# A nanobody against a PQQ-like beta-propeller repeat protein

The surface covered by this nanobody consisted of several beta strands and their adjoining loops, with hydrophobic side chains bordered by polar and charged ones. It belongs to a PQQ-like beta-propeller repeat protein from the PVC group of bacteria. All structures and binding effects described here, however plausible, were computed rather than measured.

Target sequence: MTAGHGLWRLSKGSNVSSPVYHDGHLYFAHENLGVVNCVEARTGKIVYEERLTPSPGQIYSSPVLADGKLYYVSRRGSVFVLAAKPTFEQLARNDLGDRTTFNASPALADGRLLLRSDQFLYCIGQ

Starting nanobody: QVQLQESGGGLVQAGGSLRLSCTVSGRTANIKIMGWFRQAAGKGREFVAAMNRYGIIEYHTDSVKGRFTISKDSAKNTMYLQMNSLKPEDTAVYYCAHSDDPTVHDDEKEYPNWGQGTQVTVSS

Modelled complex:
């Protein structure tokens, strides 16, 4: 029997990426604040609410879940890699050095991350 | 240190609307969540709605879902509760409160700081 007495939602007009579900939790980023969240999917209870380091600028795309990791891609082409678990752990940050913007959601193909900027399509393996 | 002041209460007919305001002053840096609670005559204080510090995540008790909307204006340090489709059962003193623990939203014991309350009366 669930004890779900309260209801929750992401605020209409909140500036967050579309969440990704993993193992009872939702993961998402604020578009402008450099803050990433993990919440319990059923209750909305905040598990963590932490800043990425260094500040990512804007993140418009949804994170990508692959192989126990979450990939957050900033509009400037920085890829932040976090552990896909309800404990905040930033594992890596990689810069692509592209002078254009990354507006499209990332894709996964054969364990590689596909990213599209205004000028290029990147295929990144880790 | 942090002071909370509610306003916007009053008498309204069933089906009507009110907007409550909670103005926050003082040392606000540690506020992680803000909430609205209400207390009807002869009853305990019950959770109504809450919002995290960034205005991203909203929580509501089931009885107000779809009728009440919580929001904030960070420039004015003000949280709002828009109450629509009011029912006589919504009659209560409404309190705003805040906490420095973002993992708790509906437990009054986890909110150390409270306003004085504003009366809302919904006539049938």
């Amino acid at each position: 029997m669930t004890a779900g007495h309260g209801l929750w939602r992401l605020s209409k007009g909140s500036n967050v990426s579309s969440p990704v579900y993993h193992d009872g939790h939702l993961y998402f980023a604020h578009e402008n604040l450099g803050v990433v969240n993990c919440v319990e999917a059923r209750t909305g209870k905040i598990v963590y609410e932490e800043r990425l380091t260094p500040s990512p600028g804007q993140i418009y795309s949804s994170p990508v879940l692959a192989d126990g990791k979450l990939y957050y891609v900033s509009r400037r082409g920085s890829v932040f890699v976090l552990a896909a678990k309800p404990t905040f752990e930033q594992l890596a940050r990689n810069d692509l050095g592209d002078r254009t913007t990354f507006n499209a959601s990332p894709a996964l193909a054969d364990g590689r991350l596909l990213l599209r900027s205004d000028q290029f399509l990147y295929c990144i393996g880790q | 240190q942090v002071q909370l002041q509610e306003s916007g209460g009053g008498l309204v007919q069933a089906g009507g609307s009110l907007r409550l305001s909670c103005t926050v002053s003082g040392r606000t840096a540690n506020i992680k969540i803000m909430g609205w609670f209400r207390q009807a005559a002869g009853k305990g204080r019950e959770f109504v709605a809450a919002m995290n510090r960034y205005g991203i995540i909203e929580y509501h008790t089931d009885s107000v879902k779809g009728r009440f909307t919580i929001s904030k204006d960070s420039a004015k340090n003000t949280m709002y509760l828009q109450m629509n489709s009011l029912k006589p059962e919504d009659t209560a003193v409404y309190y705003c409160a805040h906490s420095d623990d973002p993992t708790v939203h509906d437990d009054e014991k986890e909110y150390p700081n409270w306003g004085q309350g504003t009366q809302v009366t919904v006539s049938s």

Numbering runs sequentially along each chain and follows no antibody scheme. Each mutant was made from the best nanobody so far, the parent, and compared with it.

## CDR2 and its CDR3 neighbour

The first mutant was Y54→F + E58→K. Y54 had rested on the target's L33, V35 and E49, while E58 formed a salt bridge and backbone pairing with target R9 and hydrogen-bonded to S11. According to the prediction, the mutant bound far worse than the parent. It had no reliable pose. Lysine facing arginine could repel, though the lost tyrosine hydroxyl may also have mattered.

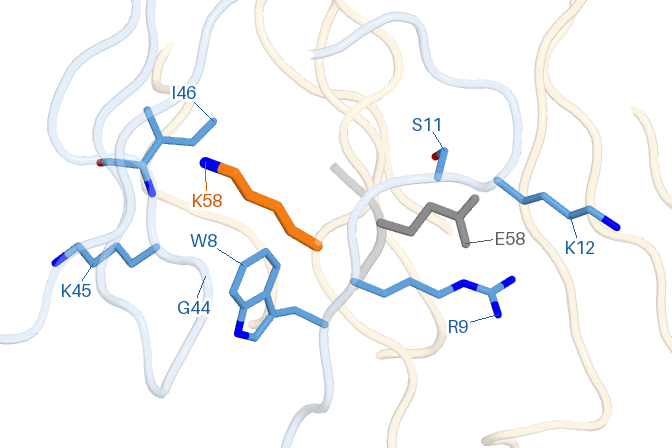
E58→K overlaid on the parent's pose near target R9 and S11, with the old side chain gray, the new one orange and target residues blue. Each close-up shows one of several predicted models, with close polar atoms joined by dashes; some don't hold up in repeat predictions, and the text doesn't count them.

I57→A + Y59→S altered an isoleucine touching target F28 and I46, and a tyrosine that lay against W8 and G44 and hydrogen-bonded to the G44 backbone. The mutant lost heavily on predicted affinity. No convincing complex emerged, perhaps because the smaller side chains left hydrophobic surface uncovered.

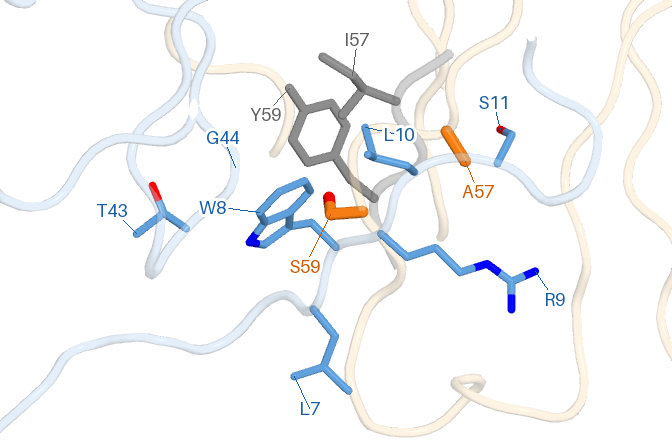
I57→A + Y59→S overlaid on the parent's pose near target W8, L10 and G44.

Y54→F + I56→E removed the Y54 hydroxyl again and replaced an isoleucine that sat against target V16, F28 and H30, its backbone paired with S11. Introducing the pair sharply decreased computed affinity. The placement became uncertain. Burying a carboxylate in that largely nonpolar patch would be costly, but neither mutation was tested alone.

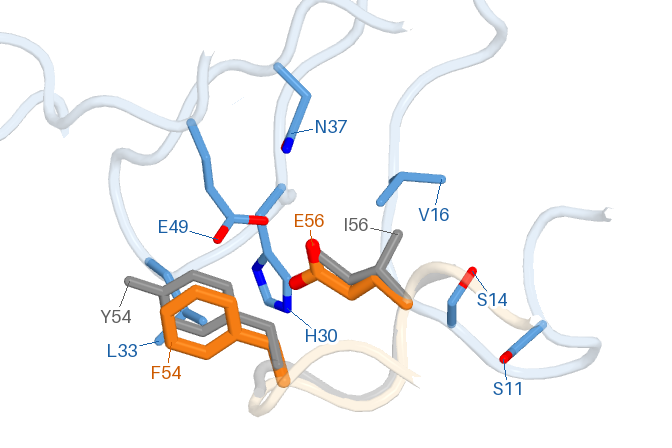
Y54→F + I56→E overlaid on the parent's pose near target V16, H30, L33 and E49.

In CDR3, P102→Y replaced a proline that only grazed target I46. This mutant was predicted to bind far worse than the parent. No dependable pose was found, leaving no contacts to explain why.

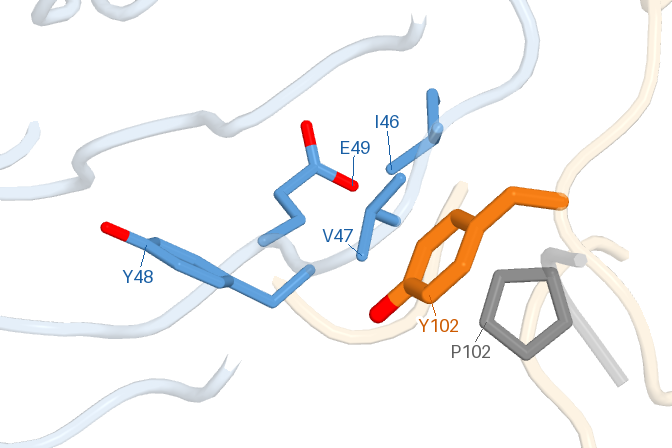
P102→Y beside target I46, Y48 and E49.

E58→Y changed only the salt-bridge partner of target R9. Against the parent, it lost badly on modelled affinity. The nanobody had no well-defined position. Like lysine, tyrosine lacks the negative charge that probably suited R9.

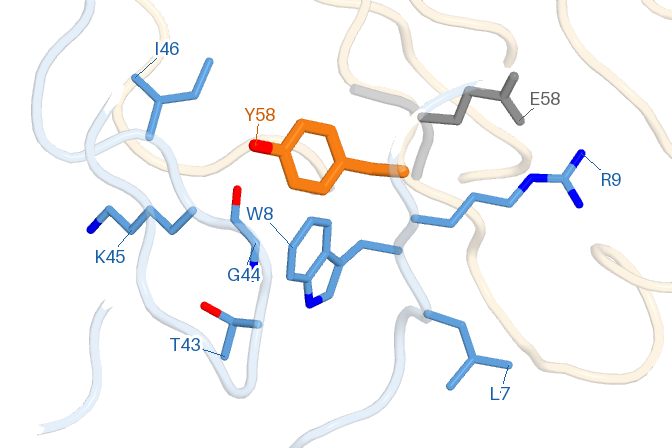
E58→Y overlaid on the parent's pose near target W8 and R9.

G55→N + I57→W changed a glycine with a backbone hydrogen bond to target S11, along with the isoleucine on F28 and I46. Together they greatly reduced predicted affinity. The complex could not be modelled with confidence. Tryptophan may have been too bulky, or the turn may have resisted asparagine.

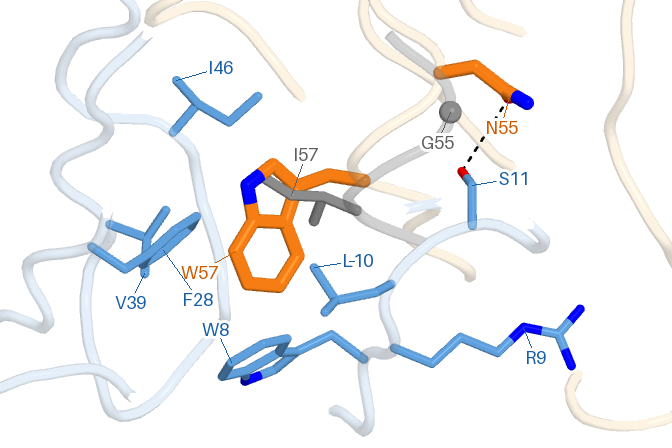
G55→N + I57→W near target S11, F28 and I46.

Y59→H replaced the ring lying against target W8 and G44. According to the prediction, binding was much weaker than the parent's. No trustworthy pose remained. Histidine is shorter and more polar, and probably could not both cover W8 and reach the G44 backbone.

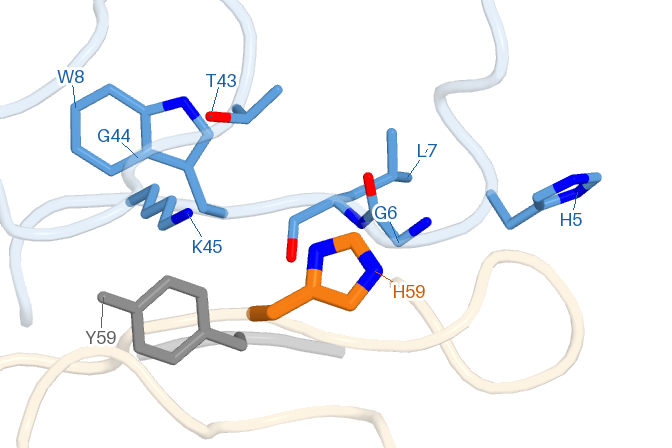
Y59→H overlaid on the parent's pose near target W8 and G44.

## The CDR2 turn and the patch around F28

G55→H + I56→M changed adjacent residues that both bonded through their backbones to target S11, with I56 also touching V16, F28 and H30. The mutant won on predicted affinity and became the parent. The H55 backbone bonded to target N15, while M56 kept the S11 pairing and its hydrophobic neighbours and also reached A29 and N37. Flexible, unbranched methionine plausibly filled the patch better, although the credit belongs to the pair. The gain came despite E58 leaving target S11 and framework K65 leaving target L7.

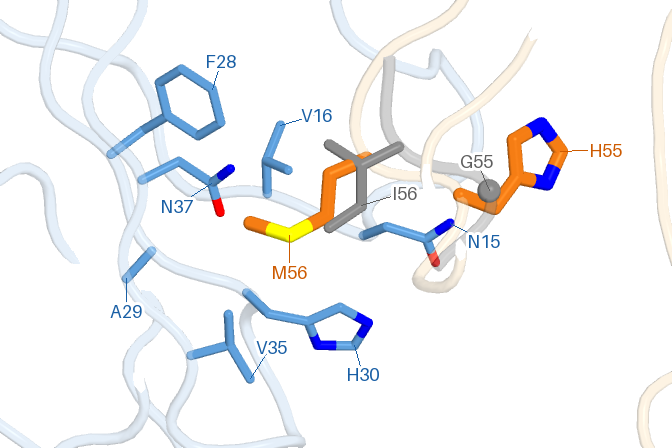
G55→H + I56→M among target N15, V16, F28, A29 and N37.

N52→S + M56→I shortened a hydrogen-bond partner of target E49 and put isoleucine back in place of that far-reaching methionine. Introducing them decreased computed affinity. S52 still bonded to E49, but I56 lay against H30, L33 and V35, away from V16 and F28. The H55 bond to target N15 and the I57 contact with F28 also vanished. The loop apparently shifted, and new polar contacts with target E49 and E50 did not compensate.

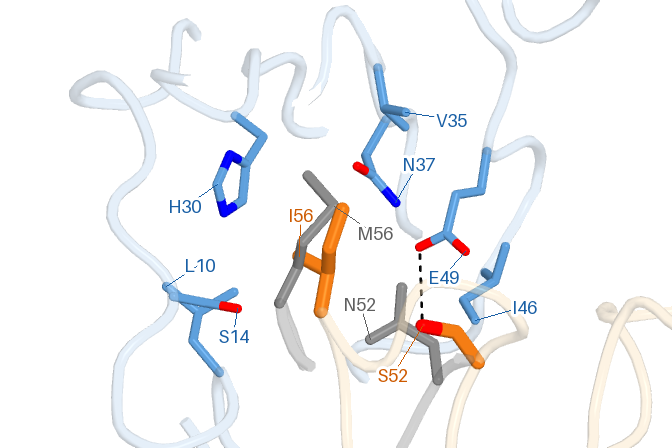
N52→S + M56→I near target H30, V35 and E49.

M56→S + Y59→T shrank the residues covering the target's F28 patch and W8. The mutant was expected to bind far worse than the parent. It found no credible pose, consistent with short polar side chains covering neither surface well.

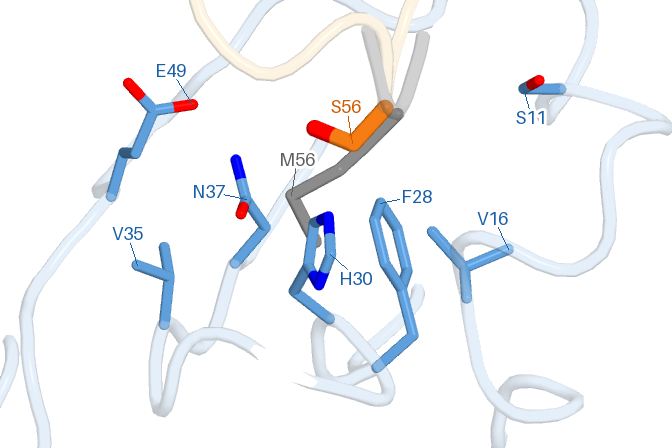
M56→S overlaid on the parent's pose near target V16, F28 and H30.

I57→Y replaced an isoleucine nestled, in this parent, among target W8, F28 and I46. It lost by a wide margin on predicted affinity. Its placement was unreliable. As with tryptophan earlier, an aromatic ring may have overfilled the space.

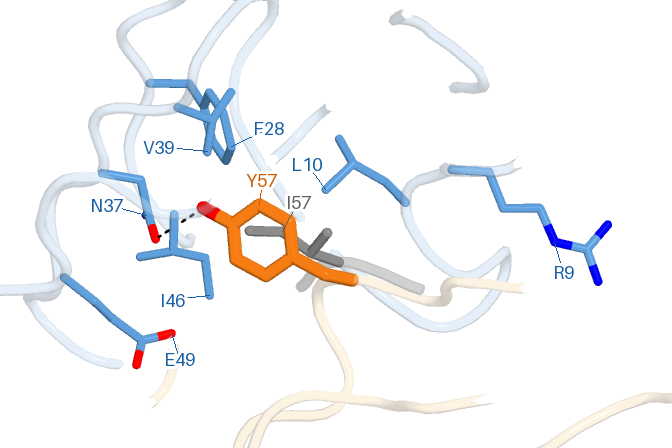
I57→Y near target L10, F28 and I46.

H55→Y altered the residue whose backbone bonded to target N15. Introducing it greatly decreased modelled affinity. The Y55 backbone bonded to S11 instead, E58 regained S11, and M56 touched target S14 but lost A29 and N37. The larger ring may have displaced the turn and methionine with it, though these modest shifts hardly explain so large a loss.

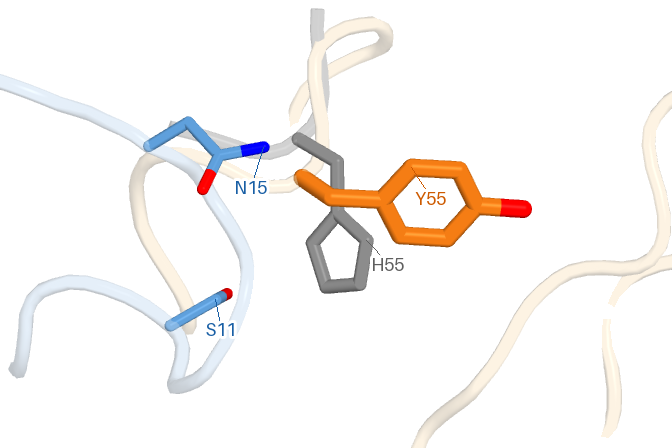
H55→Y beside target S11 and N15.

Y54→L removed the ring resting on target L33, V35 and E49. According to the prediction, the mutant bound worse than the parent. Leucine kept L33 and V35 but missed E49, suggesting that tyrosine's longer reach was useful.

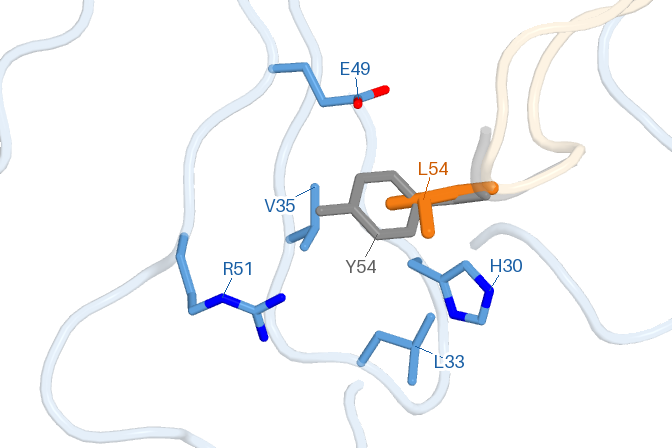
Y54→L near target L33, V35 and E49.

## CDR3 beside I46 and E49

P102→Y was tried again, now alongside H55 and M56, where the proline lightly brushed target I46 and E49. The mutant won on computed affinity and became the parent. Y102 lay firmly against both residues, plausibly extending the buried surface. Since the same mutation had fared badly in the starting nanobody, its benefit apparently depended on the altered CDR2, for reasons the contacts did not reveal.

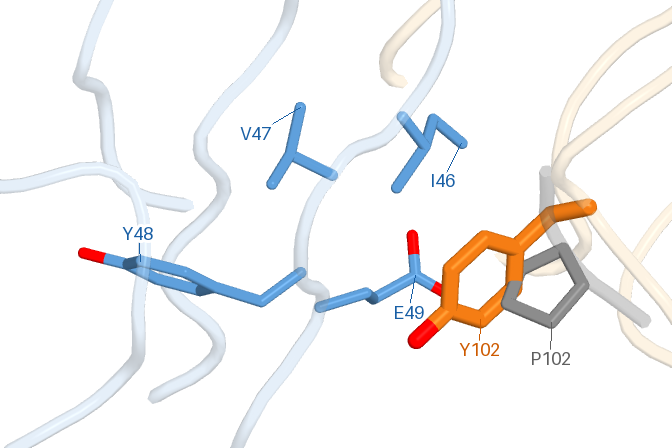
P102→Y beside target I46 and E49.

Y102→W + T103→M enlarged both the ring on target I46 and E49 and a threonine that scarcely met K45. Introducing them sharply decreased predicted affinity. The new residues kept similar contacts, but M56 lost target N37. Extra bulk may have nudged CDR2, although the contacts explain little of the drop.

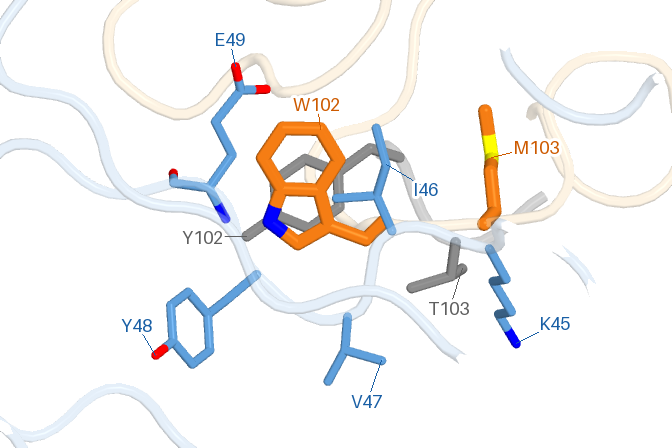
Y102→W + T103→M near target K45, I46 and E49.

R53→N + Y102→Q replaced an arginine at the fringe of target E49 and the tyrosine covering I46 and E49. The mutant was predicted to bind far worse than the parent. No pose was convincing. Losing the ring, the positive charge near E49, or both could have been responsible.

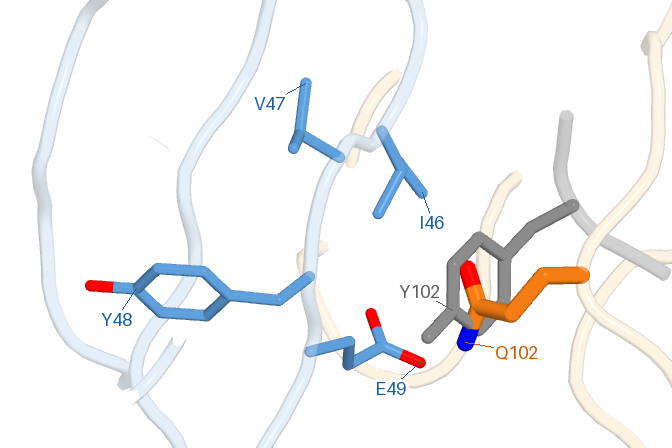
Y102→Q overlaid on the parent's pose near target I46 and E49.

T103→S removed a methyl group from the residue skimming target K45. It roughly tied with the parent on predicted affinity and was not kept. Serine made the same marginal contact, so the methyl probably contributed little.

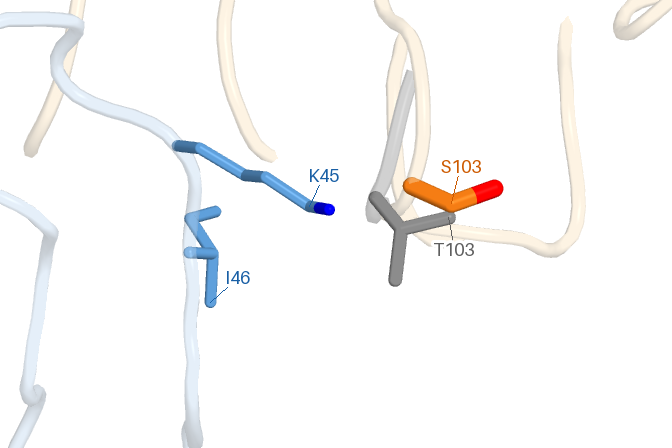
T103→S near target K45 and I46.

## The interface as a whole

The best design carried G55→H + I56→M + P102→Y. It was predicted to bind far better than the starting nanobody, with moderate confidence in the modelled interface.

Final nanobody: QVQLQESGGGLVQAGGSLRLSCTVSGRTANIKIMGWFRQAAGKGREFVAAMNRYHMIEYHTDSVKGRFTISKDSAKNTMYLQMNSLKPEDTAVYYCAHSDDYTVHDDEKEYPNWGQGTQVTVSS

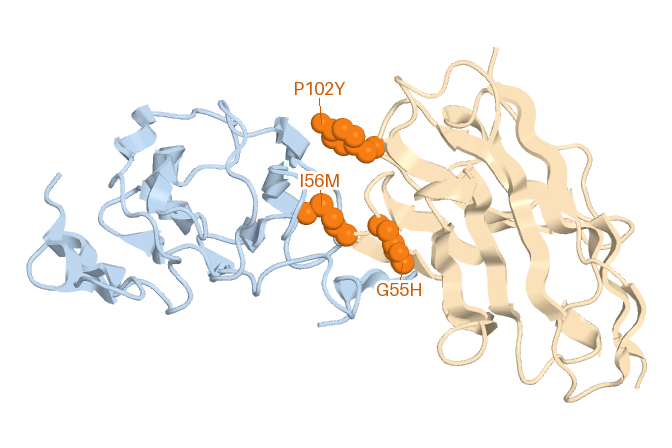
The final complex, with the target pale blue, the nanobody pale orange and side chains that differ from the start as orange spheres.

The predictions favor an interface carried by CDR2, anchored by backbone pairing of binder M56, E58 and framework H60 with target S11, R9 and L7. Around this anchor they favor an acidic residue at 58 facing R9, tyrosine at 59 against W8 and G44, and a medium-sized aliphatic residue at 57 against F28 and I46. At the turn, they favor histidine at 55 together with methionine at 56, reaching into the target's V16 and F28 patch. Tyrosine at 54 spans target L33, V35 and E49, while N52 hydrogen-bonds to E49. With that CDR2 in place, tyrosine at 102 adds cover over I46 and E49, and 103 accepts threonine or serine.

The predictions argue against losing the charge at 58, shortening 54 or 59, and placing tyrosine at 55 or 57. Less certainly, because these came only in pairs, they also discourage polar residues at 56, alanine or tryptophan at 57, and tryptophan or glutamine at 102.